Client: The target is DNA polymerase III subunit chi, from Chitinibacteraceae.
Target sequence: MTQVTFYFNVRNREQALCQLVGKALAQKLSISVLAGSESAAYALDRLLWELPQTGFLPHCAADHGDAARTPIVVDHRVELMPARDALFNWTDGVPGGLERYARVIEIVDQSDDARSAARARWRAYLAHGITPEGIDLLELQARP
Starting binder sequence: MSKESEEMKKRRKKLKELYHQFDLIVFELLQIASEETKKKIKKEGQEIRKKFLDLMSREEFSDEELKEMKKYKDEYLEIKKKLLQ

Folding the sequences together gives this model.
């Protein structure tokens, strides 16, 4: 059964994404990152390209020729997403095809809009018979 | 659109593909190398990664600069091939 985790109290959502993806790669997990739009996918592509300073986060679109051997797939087209160990939900809704992933990961910044949208997704996961877990990421990022 | 603009567009596309290939090769090497070798690969790989990012940020770069980046990628590919023998 798919496990859903919400990382909340996040100061910088983009930094948290890179850190959590990096930790998942260190655990040898395959990853999909689902963006809400083509422009959001483009922004994620550049983010994973530019931001990580301590690790390599190789990534590509779902239809890239190397997708099968690339540890991270980033795309907005849910129908193209491969089955993978973890899905990072970078959309505002509950992603389709939850059974394709062992884990679904939500990252929630401190804004009121993000918290409200996250509560709605939490309730939607409950309605799907999934009880999410919440983790305070601020305590995990307390180190400089 | 000038022919020079189209040549730069092609070079930029190739550079992005080389960067993807390089990142993937480094990631794969870090899965199979000894701990001592991992440390060296990670350090040197980060230095080469910075060169890729610097080149990608420029308005223009030459075919020779592109060939240099391909050379780094090919060197790492050879290291991977040797470790898999």
């Amino acid at each position: 059964m798919t496990q859903v985790t919400f990382y909340f109290n996040v100061r910088n959502r983009e930094q948290a994404l890179c850190q959590l993806v990096g930790k998942a790669l260190a655990q040898k997990l395959s990853i999909s990152v689902l963006a809400g739009s083509e422009s959001a996918a483009y922004a994620l592509d550049r983010l994973l390209w530019e931001l990580p300073q301590t690790g390599f986060l190789p990534h590509c679109a779902a239809d890239h020729g190397d997708a099968a051997r690339t540890p991270i797939v980033v795309d907005h087209r849910v129908e193209l997403m491969p089955a993978r160990d973890a899905l990072f939900n970078w959309t505002d809704g509950v992603p389709g095809g939850l059974e394709r992933y062992a884990r679904v990961i939500e990252i929630v910044d401190q804004s009121d809009d993000a918290r409200s949208a996250a509560r709605a997704r939490w309730r939607a996961y409950l309605a799907h018979g999934i009880t999410p877990e919440g983790i305070d990421l601020l305590e995990l990022q307390a180190r400089p | 659109m000038s022919k020079e603009s189209e040549e730069m567009k092609k070079r930029r596309k190739k550079l992005k593909e080389l960067y993807h290939q390089f990142d993937l090769i480094v990631f794969e090497l870090l899965q199979i190398a000894s701990e001592e070798t991992k440390k060296k690969i990670k350090k040197e790989g980060q230095e080469i990664r910075k060169k890729f990012l610097d080149l990608m940020s420029r308005e223009e770069f030459s075919d020779e600069e592109l060939k240099e980046m391909k050379k780094y990628k090919d060197e790492y590919l050879e290291i991977k091939k040797k470790l898999l023998q």

Consultant: Structures and outcomes here are all computed by a structural model; they are likely, but no measurement has verified them.

Client: Leu24 sits midway along the binder's helix 1. What happens with L24W?

Consultant: The variant scores far below the start, which remains the running best. Leu24 packs against target Pro58 and Arg69. Trp24 has no reliably modelled position, so its contacts cannot explain the drop. Tryptophan's much greater bulk may simply not suit a place that leucine fills.

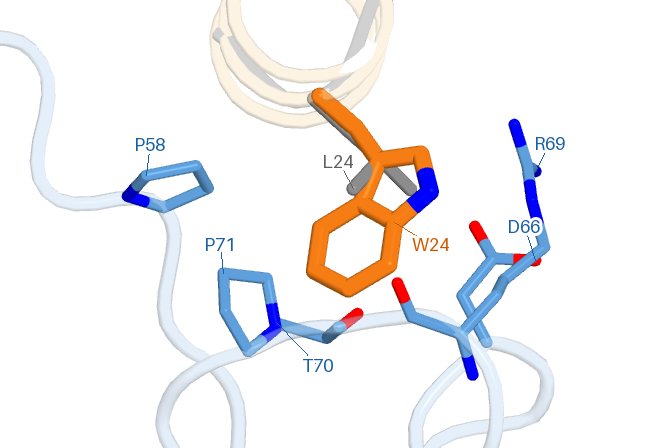
Close-up of L24W near target Pro58, Asp66, Arg69, Thr70 and Pro71, with the old side chain gray, the new one orange and the target's residues blue. The close-ups each come from a single predicted structure, whose polar contacts are dashed; a bond that most other predictions lack is treated as absent in the text.

Client: Next is a pair in helix 1, Y19F/L24A. The first removes a hydroxyl, the second most of a side chain. How does it fare?

Consultant: It scores below the running best, so both original residues stay. Tyr19 rests on target Trp49, and Leu24 on target Pro58 and Arg69. Neither replacement is placed with confidence. Alanine offers less nonpolar surface than leucine, which may contribute, but the pair leaves the two effects unseparated.

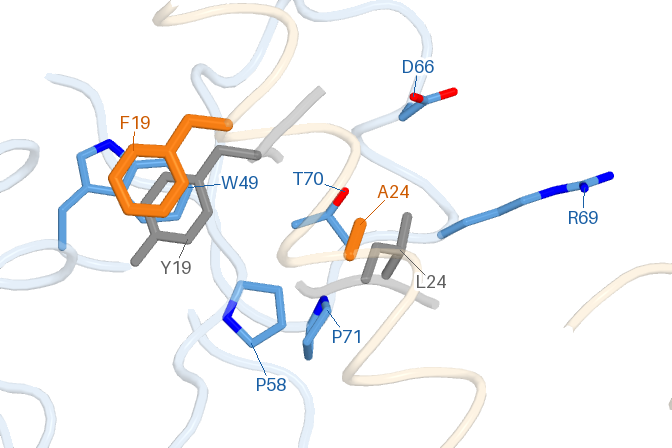
Close-up of Y19F and L24A near target Trp49, Pro58, Asp66, Arg69, Thr70 and Pro71.

Client: Now F27W/I79E, with position 27 in helix 1 and position 79 in helix 3. Where does that land?

Consultant: Above the running best, so both substitutions are carried forward. Phe27 packs on target Leu25, Pro58 and Pro71; Trp27 keeps the two prolines and gives up Leu25. Position 79 has no steady target contact before or after. The larger aromatic surface of tryptophan may suit the prolines, though the gain belongs to the pair as tested.

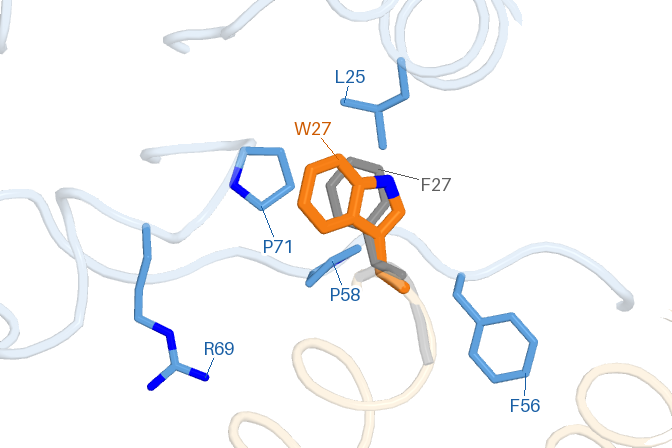
Close-up of F27W near target Leu25, Phe56, Pro58, Arg69 and Pro71.

Client: Moving to helix 2, what does R49N do?

Consultant: This variant scores below the running best, and Arg49 stays. The arginine side chain hydrogen-bonds to the backbone of target Trp49 and Pro52 and packs on target Phe56. Asn49 makes only slight contact with Phe56 and neither hydrogen bond. Elsewhere, binder His20 loses its packing on target Thr70. Asparagine is probably too short and polar to replace arginine's cover over Phe56.

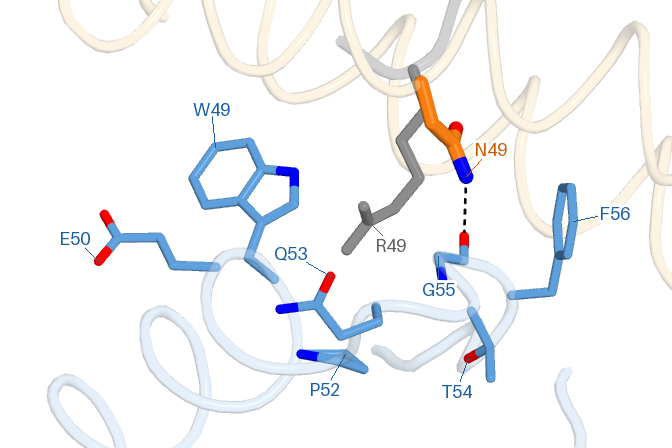
Close-up of R49N near target Trp49, Glu50, Pro52, Gln53, Thr54, Gly55 and Phe56.

Client: Back in helix 1, H20F swaps a polar ring for a nonpolar one. What is the result?

Consultant: It scores above the running best and becomes the new one. His20 hydrogen-bonds to target Asp66 and to the backbone of target His59, and packs on Cys60 and Thr70. Phe20 gives up those hydrogen bonds but packs on His59, Cys60, His64, Asp66 and Thr70. Binder Gln21 also gains a hydrogen bond to Asp66. The broader packing of a nonpolar ring may outweigh the lost polar contacts.

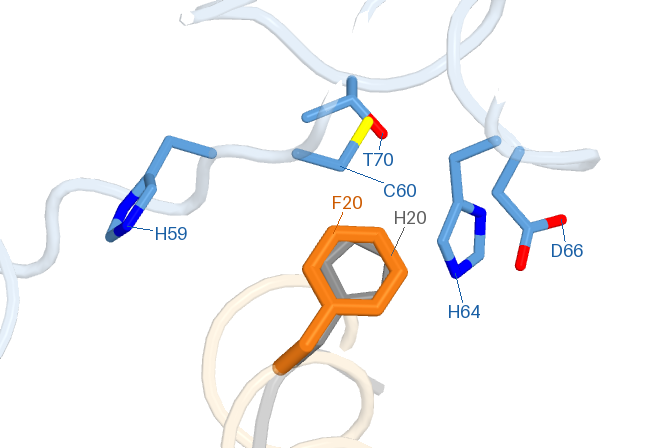
Close-up of H20F near target His59, Cys60, His64, Asp66 and Thr70.

Client: What about E17A/F20Y, which removes a charge one turn before position 20 and adds a hydroxyl to the new phenylalanine?

Consultant: The pair scores below the running best, so Glu17 and Phe20 remain. Glu17 hydrogen-bonds to target His64, although it also lies near the like-charged Asp66; Ala17 has no steady contact. Tyr20 hydrogen-bonds to target Asp45 and packs on Asp45 and His59, but leaves Cys60, His64, Asp66 and Thr70. Binder Leu24 gains packing on Asp66, while Gln21 loses its hydrogen bond there. Reduced packing around position 20 is a plausible cause, but the Glu17 change is mixed in.

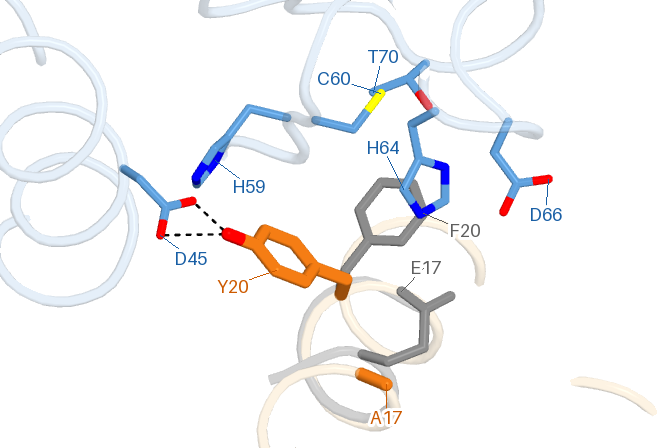
Close-up of E17A and F20Y near target Asp45, His59, Cys60, His64, Asp66 and Thr70.

Client: E28D/R49L shortens an acid in helix 1 and replaces the arginine in helix 2. How does that do?

Consultant: It scores far below the running best, and neither substitution is kept. Glu28 forms a salt bridge with target Arg69, whereas Asp28 has no steady contact. Arg49 hydrogen-bonds to the backbone of target Trp49 and packs on Phe56; Leu49 only grazes Gly55 and Phe56. Losing a charge pair could be costly, but this variant alone cannot assign the blame.

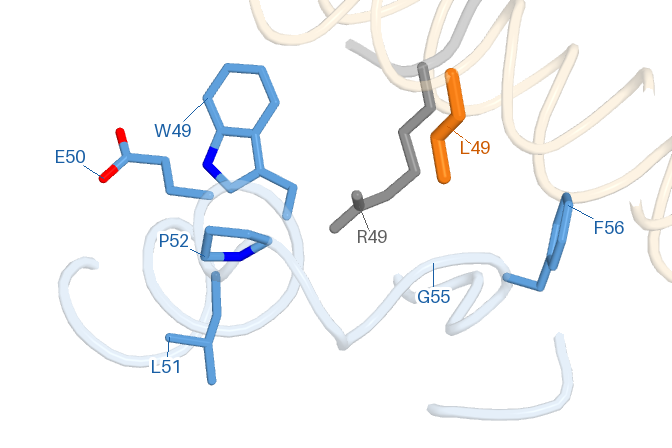
Close-up of R49L, from the variant E28D/R49L, near target Trp49, Glu50, Leu51, Pro52, Gly55 and Phe56.

Client: Then take R49L by itself, leaving Glu28 alone. What changes?

Consultant: Very little: it scores level with the running best, which keeps Arg49. Leu49 loses the hydrogen bond to the backbone of target Trp49 but packs on Phe56, and binder Leu30 now packs there too. Nonpolar packing may compensate for the missing hydrogen bond. Since R49L alone is neutral, the large loss in the previous pair points to E28D, or to the two acting together.

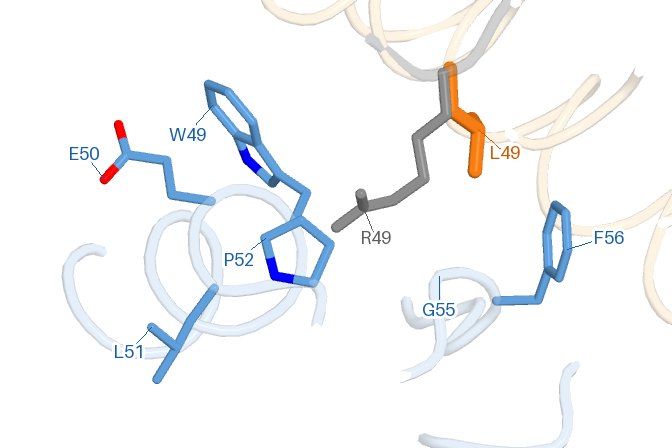
Close-up of R49L as a single substitution, near target Trp49, Glu50, Leu51, Pro52, Gly55 and Phe56.

Client: Does Y19I, which takes the aromatic ring out of position 19, matter?

Consultant: Hardly, since it scores about the same as the running best, and Tyr19 stays. Tyr19 packs on target Trp49 and hydrogen-bonds to its backbone. Ile19 keeps the packing without the hydrogen bond, and binder Arg49 adds packing on Trp49. A nonpolar side chain seems sufficient here, with or without a ring.

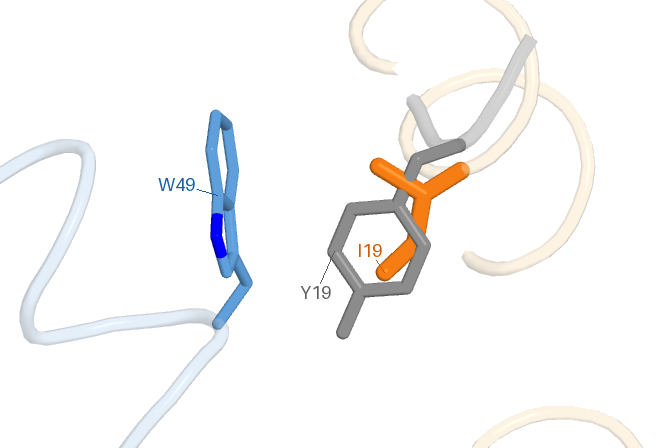
Close-up of Y19I near target Trp49.

Client: D23M replaces a charged residue in helix 1 with a long nonpolar one. What does it bring?

Consultant: No clear change; the variant is on a par with the running best, and Asp23 stays. Asp23 packs on target Pro58, while Met23 reaches Trp49, Phe56 and Pro58. Binder Arg49 now packs on target Gln53 and hydrogen-bonds to the backbone of Gln53 and Gly55, but binder Met56 loses its packing on Trp49. The contacts do not explain why so much added touch earns so little.

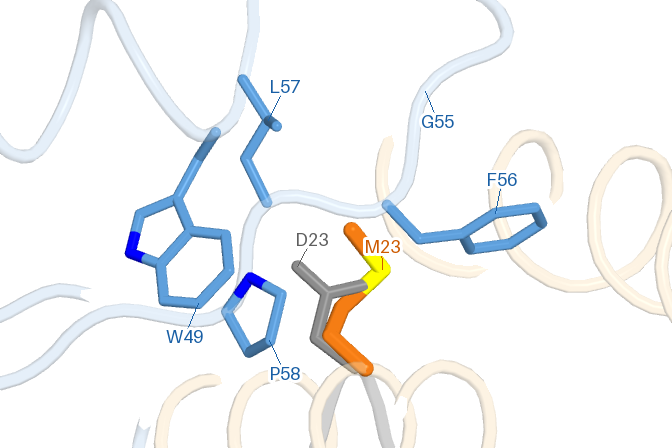
Close-up of D23M near target Trp49, Gly55, Phe56, Leu57 and Pro58.

Client: How does G45Y/R49W fare, with two large aromatics one turn apart on helix 2?

Consultant: It scores below the running best, so Gly45 and Arg49 remain. Gly45 barely meets target Phe56; Tyr45 packs on Gly55 and Phe56 and hydrogen-bonds to the backbone of Gly55. Trp49 of the binder keeps the hydrogen bond to the backbone of target Trp49, but trades Phe56 for Pro52, Gln53 and Gly55. Binder Leu30 gains packing on Phe56 as Gln46 loses it. Two bulky rings may crowd this surface, though the pair does not show which one matters.

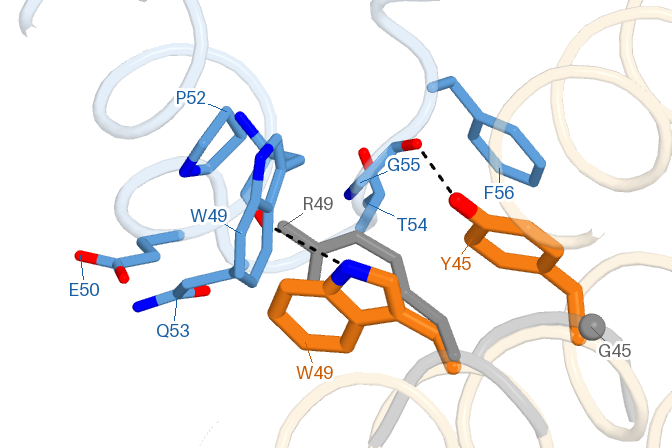
Close-up of G45Y and R49W near target Trp49, Glu50, Pro52, Gln53, Thr54, Gly55 and Phe56.

Client: Same stretch of helix 2, now Q46L/R49K: one residue turns nonpolar, the other keeps its positive charge. Where does it score?

Consultant: Above the running best, so Leu46 and Lys49 are both carried forward. Gln46 packs on target Phe56; Leu46 packs on Phe56 and Thr54. Arg49 hydrogen-bonds to the backbone of target Trp49, and Lys49 does so to that of Trp49, Pro52 and Gly55, still packing on Phe56. Binder Leu30 gains packing on Phe56, and Lys42 a hydrogen bond to the backbone of Thr54. Nonpolar Leu46 probably suits Phe56 better than glutamine, but the two substitutions share the credit.

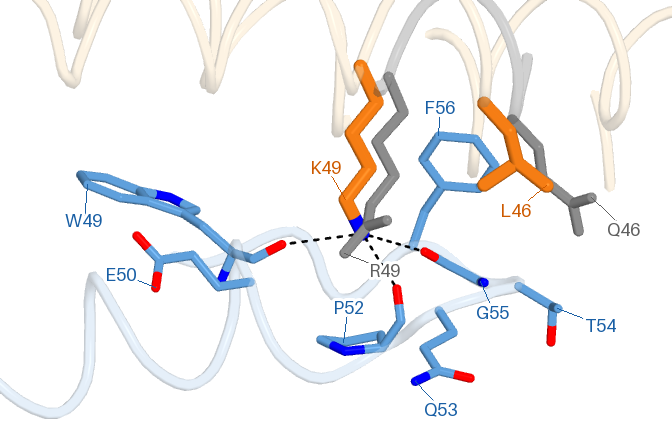
Close-up of Q46L and R49K near target Trp49, Glu50, Pro52, Gln53, Thr54, Gly55 and Phe56.

Client: What does M8Q do, near the start of helix 1?

Consultant: It leaves the score about level, and Met8 stays. Neither side chain has a steady target contact. Binder Gln21 loses its hydrogen bond to target Asp66, without a visible penalty. Distance from the target probably makes this position forgiving.

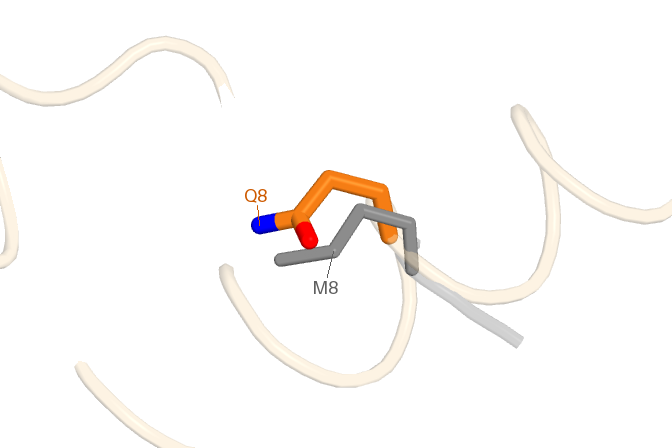
Close-up of M8Q, with no target residue close enough to be drawn.

Client: And D23Q/K71R, where position 71 lies in helix 3?

Consultant: Again there is no real difference from the running best, which keeps Asp23 and Lys71. Asp23 packs on target Phe56 and Pro58; Gln23 keeps only Pro58. Position 71 has no steady contact either way. Binder Tyr19 gains a hydrogen bond to the backbone of target Trp49, while Lys49 loses its own. With D23M also neutral, position 23 seems not to depend on its charge.

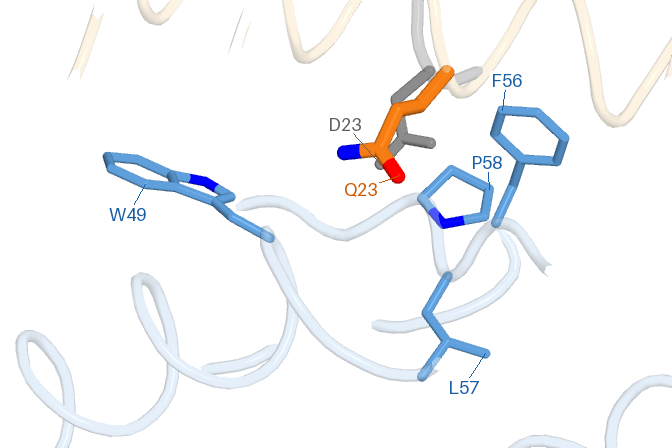
Close-up of D23Q near target Trp49, Phe56, Leu57 and Pro58.

Client: W27L/E28Q changes two neighbours in helix 1. What is the effect?

Consultant: The variant falls far below the running best, so Trp27 and Glu28 stay. Trp27 packs on target Pro58 and Pro71; Leu27 touches Leu25 and Pro58 instead. Glu28 has a salt bridge with target Arg69, and Gln28 has no steady contact. Binder Leu24 also loses its packing on Arg69. Uncharged glutamine cannot form that salt bridge, a likely part of the loss, but the smaller residue at 27 may contribute.

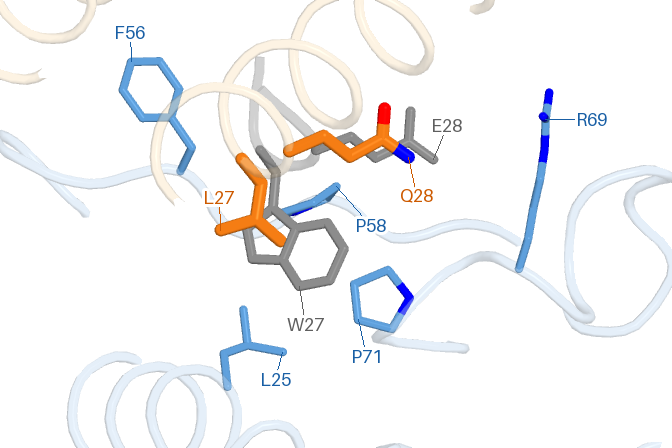
Close-up of W27L and E28Q near target Leu25, Phe56, Pro58, Arg69 and Pro71.

Client: How about L24Q/E28D, a polar residue at 24 and a shorter acid at 28?

Consultant: That also scores far below the running best; Leu24 and Glu28 remain. Leu24 packs on target Pro58 and Arg69, while Gln24 holds only Arg69. Asp28 keeps the salt bridge with Arg69 in this model. Three other contacts vanish: binder Gln21 to Asp66, Leu30 to Phe56, and Lys49 to the backbone of target Trp49. Polar glutamine is probably a poor match for Pro58, yet the shortened acid cannot be cleared.

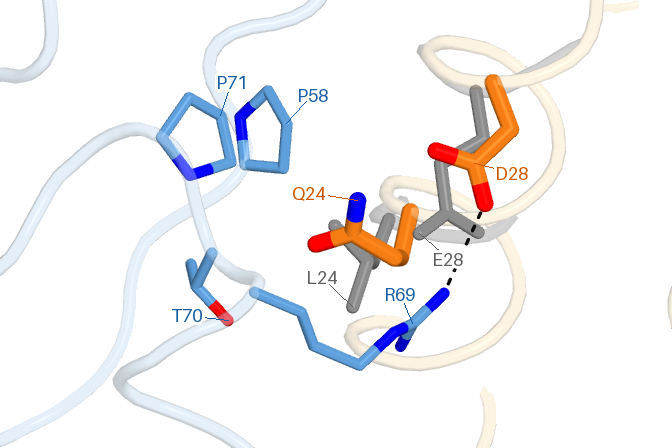
Close-up of L24Q and E28D near target Pro58, Arg69, Thr70 and Pro71.

Client: E17Y/K49H puts rings at both positions. What comes of it?

Consultant: A score far below the running best, so Glu17 and Lys49 stay. Glu17 hydrogen-bonds to target His64; Tyr17 only brushes His64 and Asp66. Lys49 hydrogen-bonds to the backbone of target Trp49, Pro52 and Gly55 and packs on Phe56, of which His49 retains only the packing. Tyr19 gains a hydrogen bond to the backbone of Trp49, but Gln21 loses Asp66 and Lys42 loses the backbone of Thr54. The lost polar contacts may add up, with no way to divide the cost.

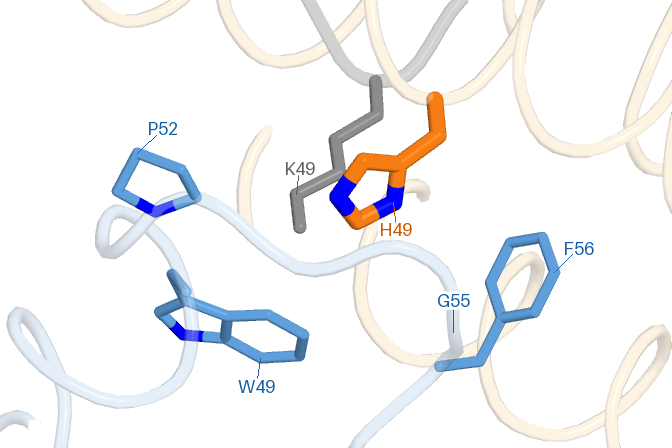
Close-up of K49H, from the variant E17Y/K49H, near target Trp49, Pro52, Gly55 and Phe56.

Client: F20V/K49A trims both positions. Does the design tolerate it?

Consultant: Not well: it scores below the running best, and Phe20 and Lys49 stay. Phe20 packs on target His59, Cys60, His64, Asp66 and Thr70; Val20 packs on His64 alone. Ala49 loses Lys49's backbone hydrogen bonds and scarcely meets Phe56. Gln21 loses its hydrogen bond to Asp66. Smaller side chains probably leave both areas less covered, though their shares are unknown.

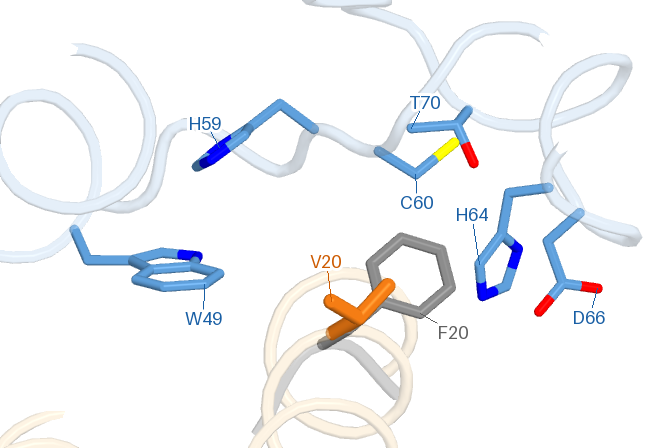
Close-up of F20V near target Trp49, His59, Cys60, His64, Asp66 and Thr70.

Client: Y19M/L24W brings tryptophan back to position 24, beside a flexible methionine at 19. What now?

Consultant: It scores far below the running best, and Tyr19 and Leu24 stay. Met19 still packs on target Trp49. Trp24 packs on Pro58, Arg69, Thr70 and Pro71, more than Leu24 does. Binder Phe20, Asp23 and Lys49 gain packing on Trp49, while Lys16 loses it, Asp23 leaves Pro58 and Gln21 loses Asp66. The contact changes do not account for so large a drop, but L24W alone is also far below its own reference.

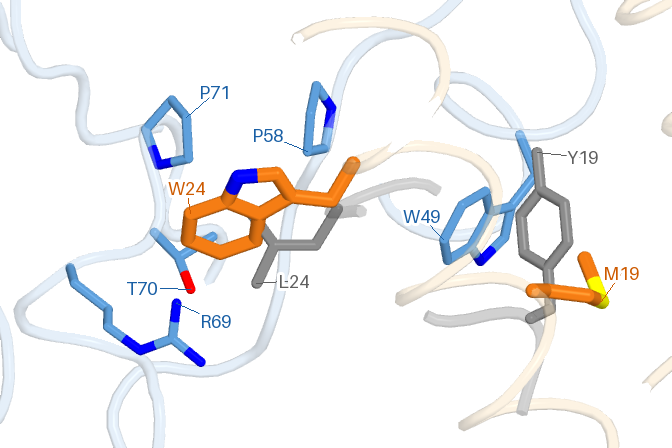
Close-up of Y19M and L24W near target Trp49, Pro58, Arg69, Thr70 and Pro71.

Client: Which design is the overall best, and how does it compare with the start?

Consultant: It is the running best carrying H20F, F27W, Q46L, R49K and I79E, and it scores far above the start, with a confidently predicted interface.
Final binder sequence: MSKESEEMKKRRKKLKELYFQFDLIVWELLQIASEETKKKIKKEGLEIKKKFLDLMSREEFSDEELKEMKKYKDEYLEEKKKLLQ

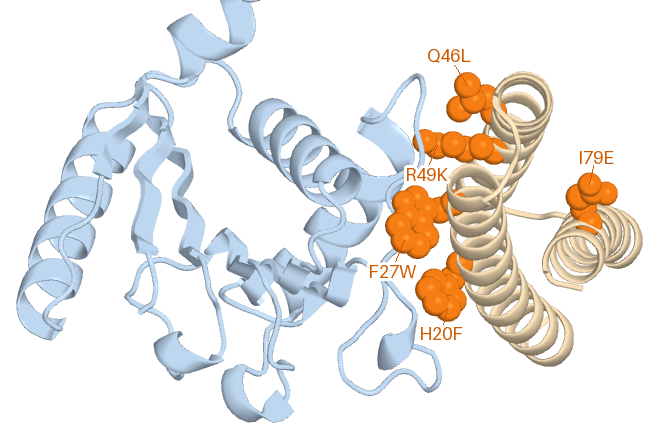
The whole final complex, with the target pale blue, the binder pale orange and the side chains that differ from the start as orange spheres.

Client: So what does this target want from a binder?

Consultant: The predictions favor a nonpolar face on helix 1. Position 24 wants leucine: tryptophan fails alone, and alanine and glutamine sit in losing pairs. Position 20 favors phenylalanine over histidine, while tyrosine and valine appear only in weaker pairs. Tryptophan at 27 looks good against Pro58 and Pro71, though it was never tested alone. Position 19 needs nonpolar contact with target Trp49, and isoleucine serves about as well as tyrosine.

Client: And the charged and polar positions?

Consultant: Keep glutamate at 28, facing target Arg69; every variant that alters it scores far lower, though always with a partner substitution. Glu17 is best left alone too, with the same doubt. On helix 2, leucine at 46 with lysine at 49 is the favored combination over Phe56 and the nearby backbone. Position 49 accepts arginine or leucine about equally, but asparagine is worse, and alanine, histidine and tryptophan occur only in losing pairs. Avoid small or short polar residues where Phe56 needs cover, and avoid extra bulk at 24. Positions 8 and 23 are tolerant, so they are better places to adjust other properties than to seek stronger predicted binding.